The starting design was a 67-residue minibinder of two helices joined by a loop, modelled against a cyclic nucleotide-binding domain-containing protein from Bacteroidota.

Target: MDKVREHIASLFKLSEGQASIFLSEFTRKEFKKNDIFMESGKICNKIGLIERGLMKCVFNKNGDEIIFEFAFENNFISDYYSFLTNTPSAKEIRCIEDTTVYVITRESLERLGRDHPFIESMSGQMNQMLFLKMHDRLKSSLLDSAVERYIKLISERSDLVQRIPQYLIASYLNIKPETVSRIRKKYII

Starting design: RRRARRRVEILEFLLEELSQLVQAFSNAMKGKNSSSSSRFLRFMSEAFQEAEELLEEFLREIEEEEE

Structure prediction before any mutation:
Amino acid sequence: MDKVREHIASLFKLSEGQASIFLSEFTRKEFKKNDIFMESGKICNKIGLIERGLMKCVFNKNGDEIIFEFAFENNFISDYYSFLTNTPSAKEIRCIEDTTVYVITRESLERLGRDHPFIESMSGQMNQMLFLKMHDRLKSSLLDSAVERYIKLISERSDLVQRIPQYLIASYLNIKPETVSRIRKKYII
Amino acid sequence: RRRARRRVEILEFLLEELSQLVQAFSNAMKGKNSSSSSRFLRFMSEAFQEAEELLEEFLREIEEEEE
């Protein structure tokens, strides 16, 4: 909790008191590998903050499961548009390790926002950060090679390539598992 | 061919996500007159338009290869 509080305070430029207020409504939950954090077709009424573990974020199209993001320690996890608009999500978020998540409900966050104006500023900042992340992901998918996308993945956390099963990395990069093996061998990572 | 289709599917998904985030931010800023908020909304709109153009160009390239 203390490391998470320090991270949140730094990320949103909050005082220790403000970070404590924000985190006060989060509930710690345990998930097993393969558990679903957010089910496709349902309204997302929660935001998670990963303390430890790993998740994949997917959508399904024409019978294909497509991975658009991995989430790990200190990442927020949600369908933010579904959360804000109370509309069904097209995303599924599933654990690929045993995962510990701090979870806040929409109701609790709204209550915090009524009592503490800085919460609304945080919501705007979260939208901005998510937009920048998704924009970078789209441009990378258009303009970057598989090698460049692999390197970007490990630059976020060097341990991810050992924690994520190779077939999921291949799916995320939209390449064959054999190609992932060749990239790993050539770049010693 | 299957990998090209999957690439199109992820790109269309990401573009829709960007559109939704622009809409959510714009709605949250209604009635607020902040120069920093207006500047970022303009950036989001321009970035979204660029992403649309890149995707359209990519789709044209795929159609040419299918000939």

Helix 1 of the binder ran from the target's strand residues F59, I66 and F68 along a largely hydrophobic helical surface spanning N127 to L142. Helix 2 lay against the same surface, and polar contacts lined the edges. All structures and effects described here came from calculation, and none was measured experimentally.

## Variant 1

The mutations were E17->R and K32->E. E17 had formed a salt bridge with the target's K91, and K32 had grazed its E120. Predicted binding was greatly reduced. No reliable complex emerged, possibly because both reversals brought like charges together.

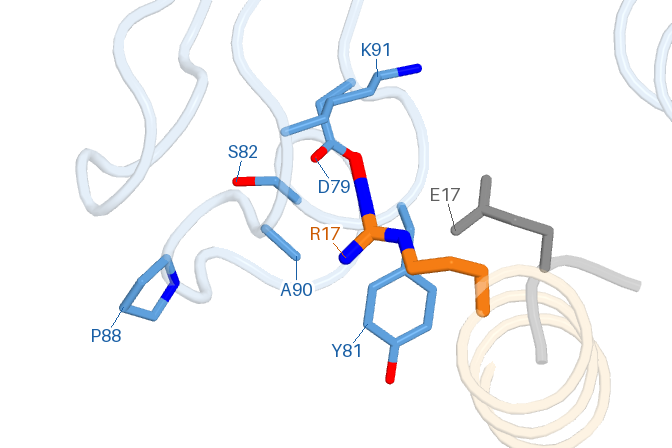
E17->R near target D79, Y81 and K91, with the old side chain gray, the new one orange and target residues blue. These views use one predicted model apiece and draw its polar contacts as dashes; some don't hold up in repeat predictions, and the text doesn't count them.

## Variant 2

This variant combined L11->V, F13->W, L18->I and Q20->S. On the target, L11 had touched S141 and L142; F13 had met F59, F68 and K91; L18 had covered F131, M134 and H135; and Q20 had rested on Y81. Predicted affinity fell sharply. The binder could not be placed with confidence, perhaps because so much of its packing surface had been reshaped.

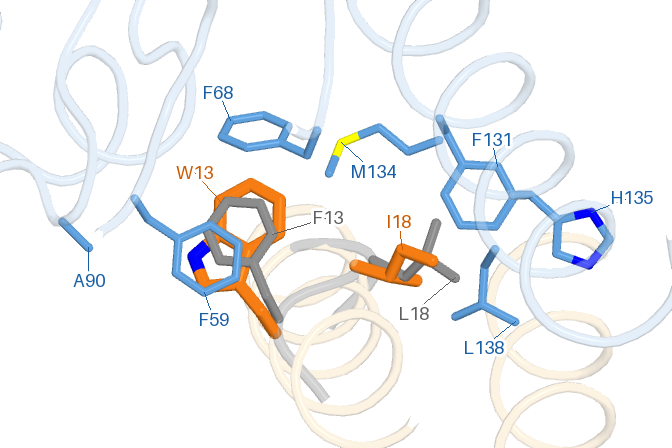
L18->I and F13->W with target F59, F68, F131, M134 and H135.

## Variant 3

R7->Q changed a residue hydrogen-bonded to the target backbone at S141 and L142, while L18->M altered the side chain against target F131, M134 and H135. Predicted binding improved, and this became the working design. Q7 retained the S141 bond and M18 kept the same neighbors. Flexible methionine may have fitted them better, although the mutations were not tested separately.

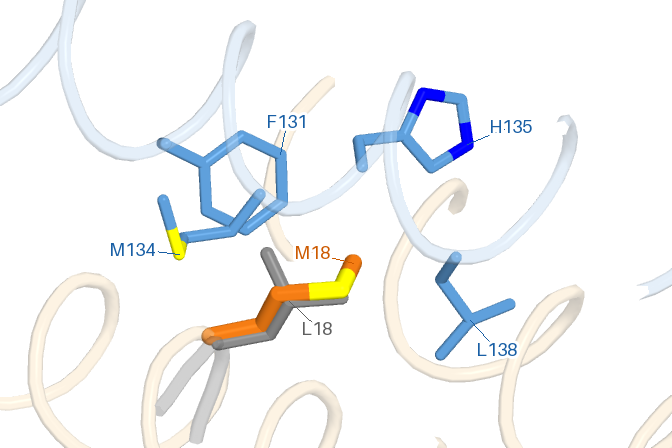
L18->M with target F131, M134, H135 and L138.

## Variant 4

E17->D shortened the partner of target K91 and M134, and L54->A trimmed a side chain touching target L142. The calculation strongly disfavored the pair. Those contacts all survived, including the salt bridge, so they offered little explanation, though smaller residues may have fitted less snugly.

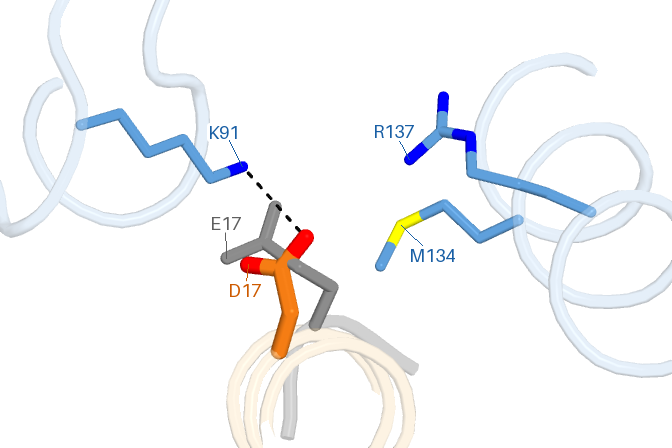
E17->D with target K91, M134 and R137.

## Variant 5

E12->R and F40->R came next. E12 had only brushed target K61, whereas F40 had lain against target Q128 and L132. Predicted binding was weaker. R12 made no lasting contact and R40 kept only Q128, suggesting a cost for giving up hydrophobic cover on L132.

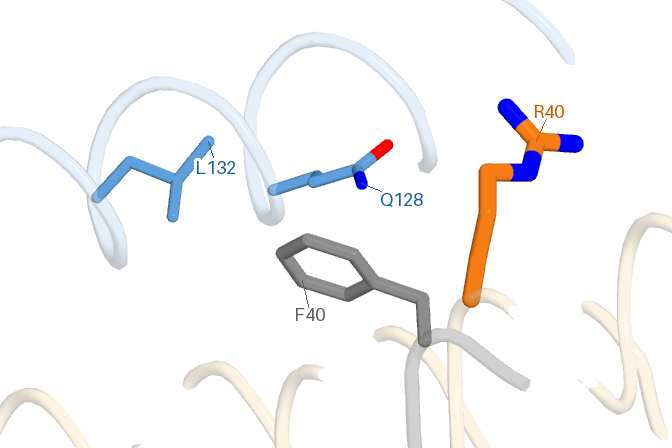
F40->R with target Q128 and L132.

## Variant 6

M18->Y was paired with F40->V. M18 had sat against target F131, M134 and H135, and F40 against target Q128 and L132. The combination was predicted to be very damaging. No dependable binding arrangement was found; a rigid ring may have crowded the site at 18, while valine offered less reach at 40.

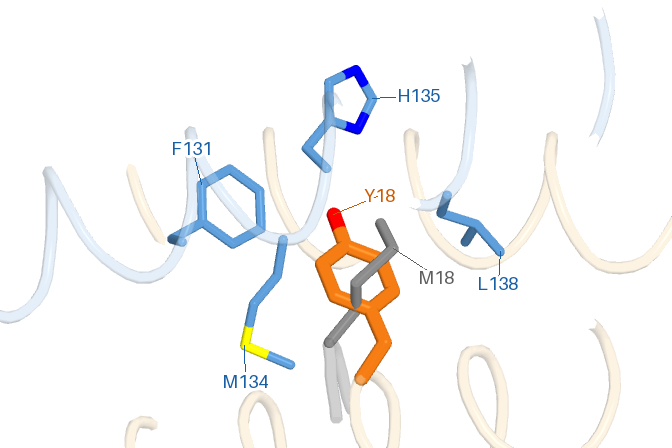
M18->Y with target F131, M134, H135 and L138.

## Variant 7

R6->A replaced a hydrogen-bond partner of target S171, and F13->E replaced the ring against target F59, F68 and K91. A large fall in predicted affinity followed. A6 merely grazed target I66, and E13 retained only F59. A carboxylate was probably a poor substitute on this aromatic patch.

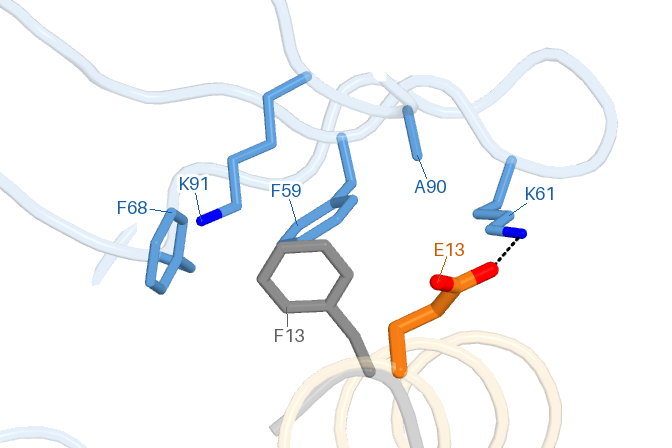
F13->E with target F59, F68 and K91.

## Variant 8

The mutations were E9->Y and A47->P. E9 had touched target K61 and I66, bonded to N62 and sat near the like-charged D64; A47 had faced target F131 and H135. Predicted binding was much weaker. Y9 added target F59 and P47 kept its neighbors, so the cause may instead have been proline distorting helix 2.

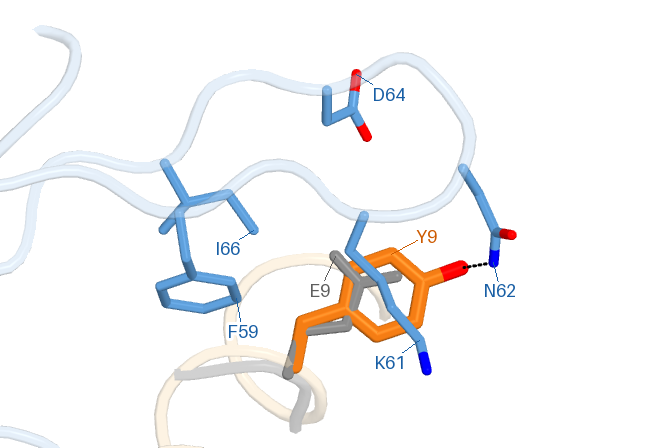
E9->Y with target F59, K61, N62, D64 and I66.

## Variant 9

F25->Y added a hydroxyl to the ring against target G124, N127 and Q128, and A47->L enlarged the residue facing target F131 and H135. The calculation favored this variant, which became the working design. Y25 gained a hydrogen bond to Q128, L47 kept both neighbors, and the binder's E50 now bonded to H135. Both the added polar contacts and fuller packing may have helped.

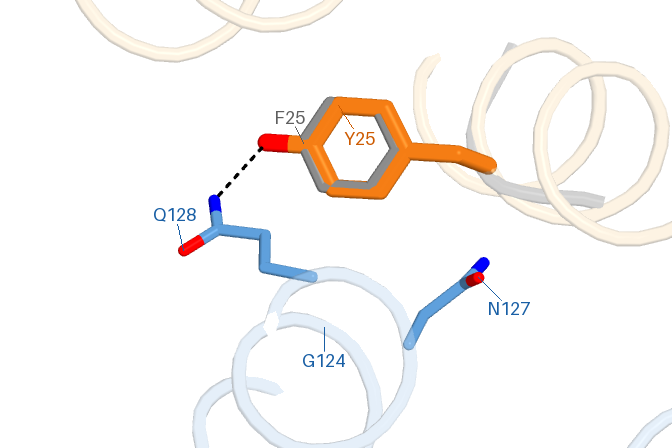
F25->Y with target G124, N127 and Q128.

## Variant 10

I10->L, F13->E, L14->D and Y25->Q were made together. On the target, I10 had met I66; F13 had covered F59, F68 and K91; L14 had touched R137 and L138; and Y25 had engaged G124, N127 and Q128. Predicted binding was severely reduced. The complex could not be modelled reliably, plausibly because acids had entered the binder's hydrophobic face.

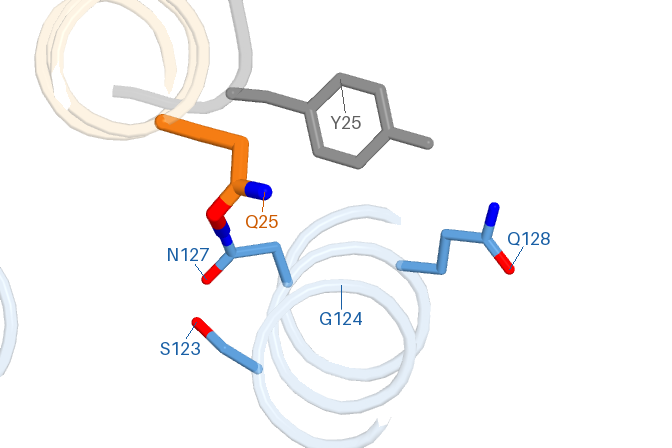
Y25->Q with target G124, N127 and Q128.

## Variant 11

This variant carried R6->N and E17->Y. R6 had bonded to target S171 and the E65 backbone and touched N174; E17 had engaged target K91 and M134. Predicted affinity fell. N6 only skimmed N174, while Y17 bonded to target D79 and the Y80 backbone and lay against Y81, L130 and M134. These gains apparently did not repay the lost contacts, notably the K91 salt bridge.

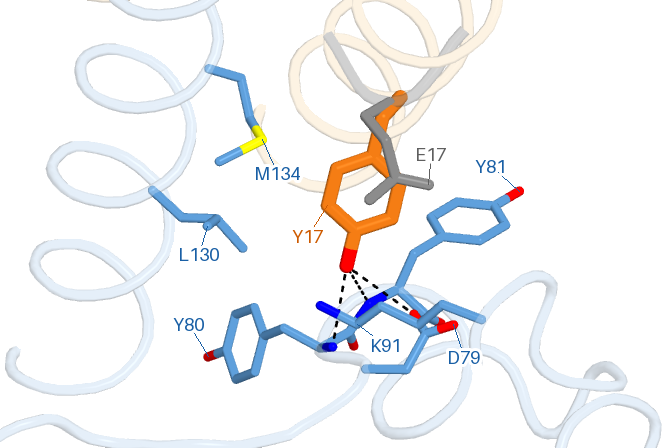
E17->Y with target D79, Y80, Y81, K91 and M134.

## Variant 12

R6->N was combined with E9->A, A28->R and M29->V. R6 had contacted target E65, S171 and N174, and E9 had met target K61, N62 and I66 near D64. Neither A28 nor M29 had held a stable contact. The set was predicted to be advantageous and became the working design.

R28 formed a salt bridge and a hydrogen bond to the backbone of target E120, also touching G124. A9 rested on target F59 and K61, while N6 and V29 touched little or nothing. The new charge pair and relief of repulsion near D64 were plausible causes. The result also suggested that E17->Y had been the larger liability in variant 11.

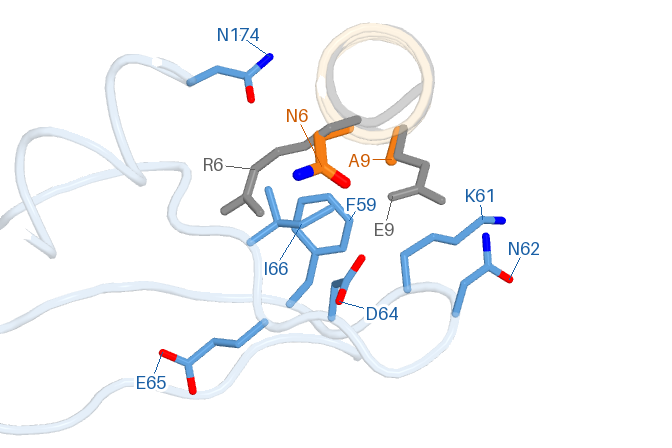
E9->A and R6->N with target F59, K61, D64, I66 and N174.

## Variant 13

E17->Y was tried with L21->F. E17 had engaged target K91 and M134, while L21 had touched target Y80, L130 and F131 and bonded to N127 through its backbone. Predicted binding weakened greatly. Y17 bonded to target D79, and F21 kept similar neighbors but lost the backbone bond. The missing salt bridge and extra bulk may both have counted.

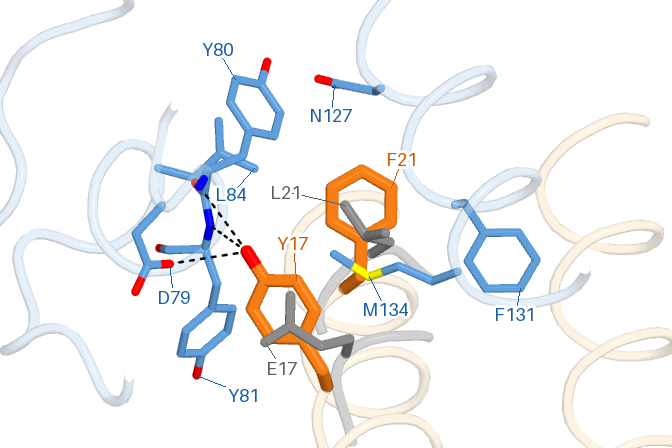
L21->F and E17->Y with target D79, Y80, N127, F131 and M134.

## Variant 14

R1->H and E16->K changed residues that had made no persistent target contact. Predicted binding was essentially unchanged, and the working design was retained. Neither replacement engaged the target, which probably explained the tolerance.

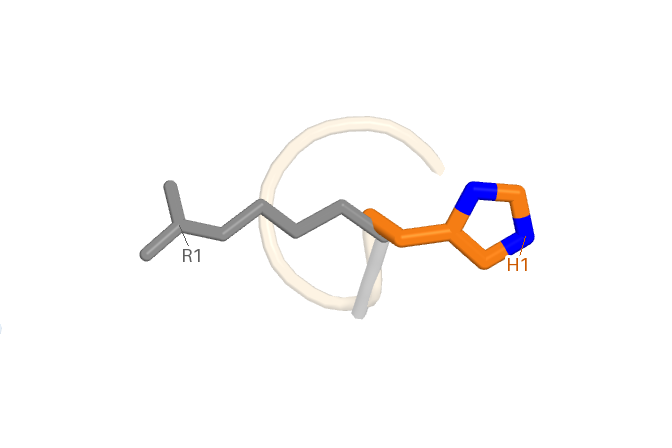
R1->H, with no target residue close enough to be drawn.

## Variant 15

R3->Y and N33->G followed. R3 had bonded through its backbone to target N174 and lain near the like-charged K176; N33 had been out of contact. The pair was predicted to be tolerated, without displacing the working design. Y3 kept the bond and added packing on target I175 and K176, G33 remained free, and the binder's K32 lost a salt bridge to target E120. Gains and losses may have cancelled.

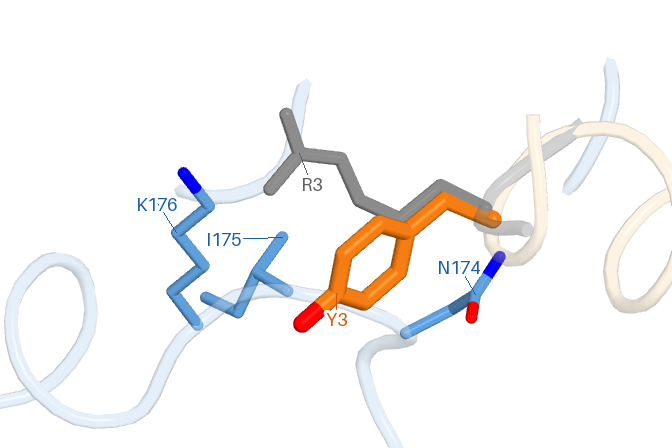
R3->Y with target N174, I175 and K176.

## Variant 16

The mutations were R2->V, Y25->M, F48->M and F58->A. On the target, R2 had paired with D64, Y25 had bonded to N127 and Q128, F48 had brushed F131, and F58 had covered L142. Predicted affinity dropped steeply. M48 settled against F131, but V2 lost the salt bridge, M25 lost the hydrogen bonds and A58 scarcely reached L142. The losses probably accumulated.

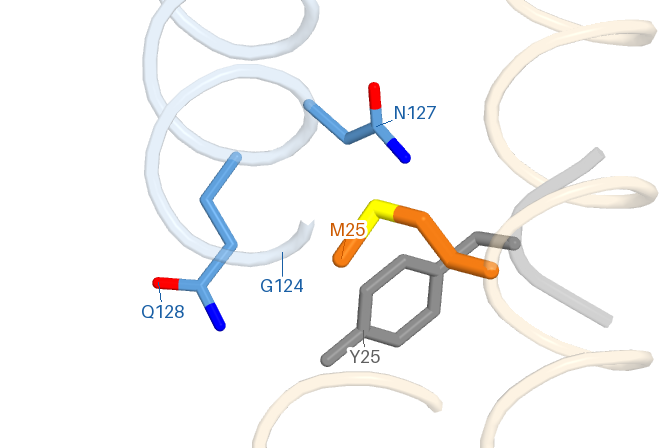
Y25->M with target G124, N127 and Q128.

## Variant 17

E17->V replaced the partner of target K91 and M134, and L21->W enlarged the residue against target Y80, L130 and F131. The pair was heavily disfavored by the calculation. V17 made only glancing contacts, while W21 added M134 and bonded to target N127. As in variant 13, a larger ring apparently could not offset losing the salt bridge, and may itself have been a burden.

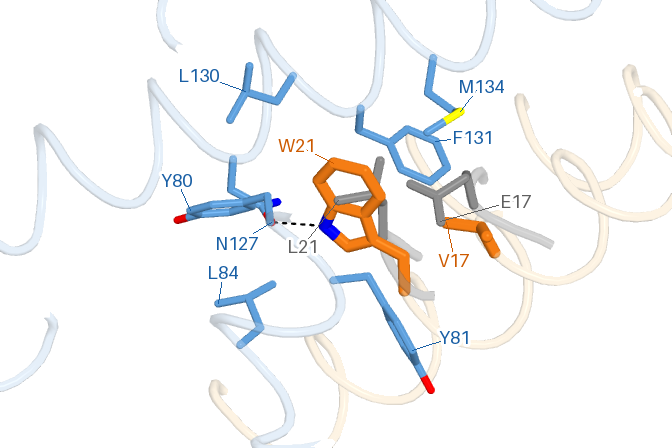
L21->W and E17->V with target Y80, L130, F131 and M134.

## Variant 18

L14->M, Q20->S, Q23->N and F58->S were combined. L14 had touched target R137 and L138, Q20 and Q23 had engaged target Y81, and F58 had covered target L142. Predicted binding was markedly reduced. M14 added target F68 and M134, and S20 stayed on Y81, but N23 lost its hydrogen bond and S58 hardly reached L142. The shortened side chains were the likelier cause.

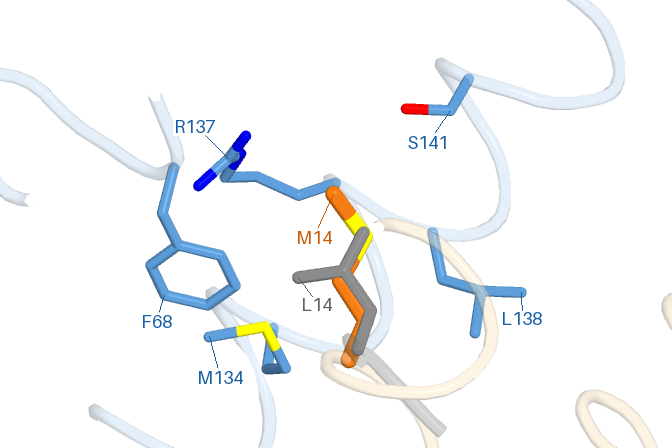
L14->M with target F68, M134, R137 and L138.

## Final design

Variant 12 was the best overall, with a confidently modelled interface and much stronger predicted binding than the start. It carried R6->N, R7->Q, E9->A, L18->M, F25->Y, A28->R, M29->V and A47->L.

Final sequence: RRRARNQVAILEFLLEEMSQLVQAYSNRVKGKNSSSSSRFLRFMSELFQEAEELLEEFLREIEEEEE

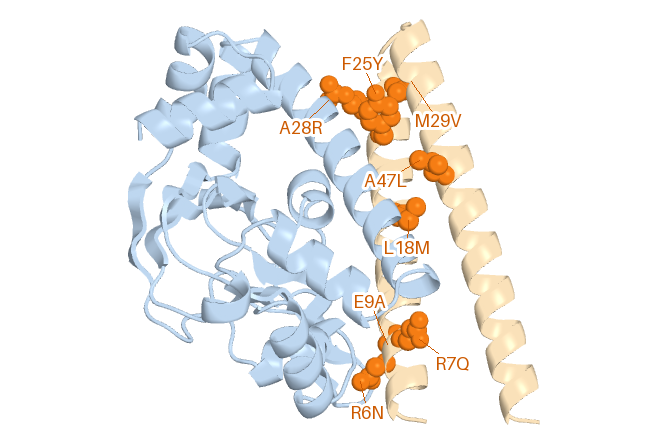
The final complex, with the target pale blue, the binder pale orange and side chains that differ from the start as orange spheres.

## What the predictions favored

Because mutations always came in groups, preferences at single positions remained inferences. The predictions favored a continuous hydrophobic face: binder I10 and F13 over target F59 and F68, L14 on target L138, and M18, L21 and L47 around target F131. Substantial nonpolar side chains at binder 40, 54 and 58 were also preferred, the last two covering target L142.

At the edges, the calculations favored binder E17 opposite target K91, R28 opposite E120, Y25 bonded to Q128, Q23 bonded to Y81, and a small neutral residue at 9 near D64. Binder positions 1, 3, 16 and 33 accepted the changes tried. The predictions argued against replacing E17, placing acids at 13 or 14, fitting aromatic rings at 18 or 21, shrinking the side chains over target L142, and introducing proline into helix 2.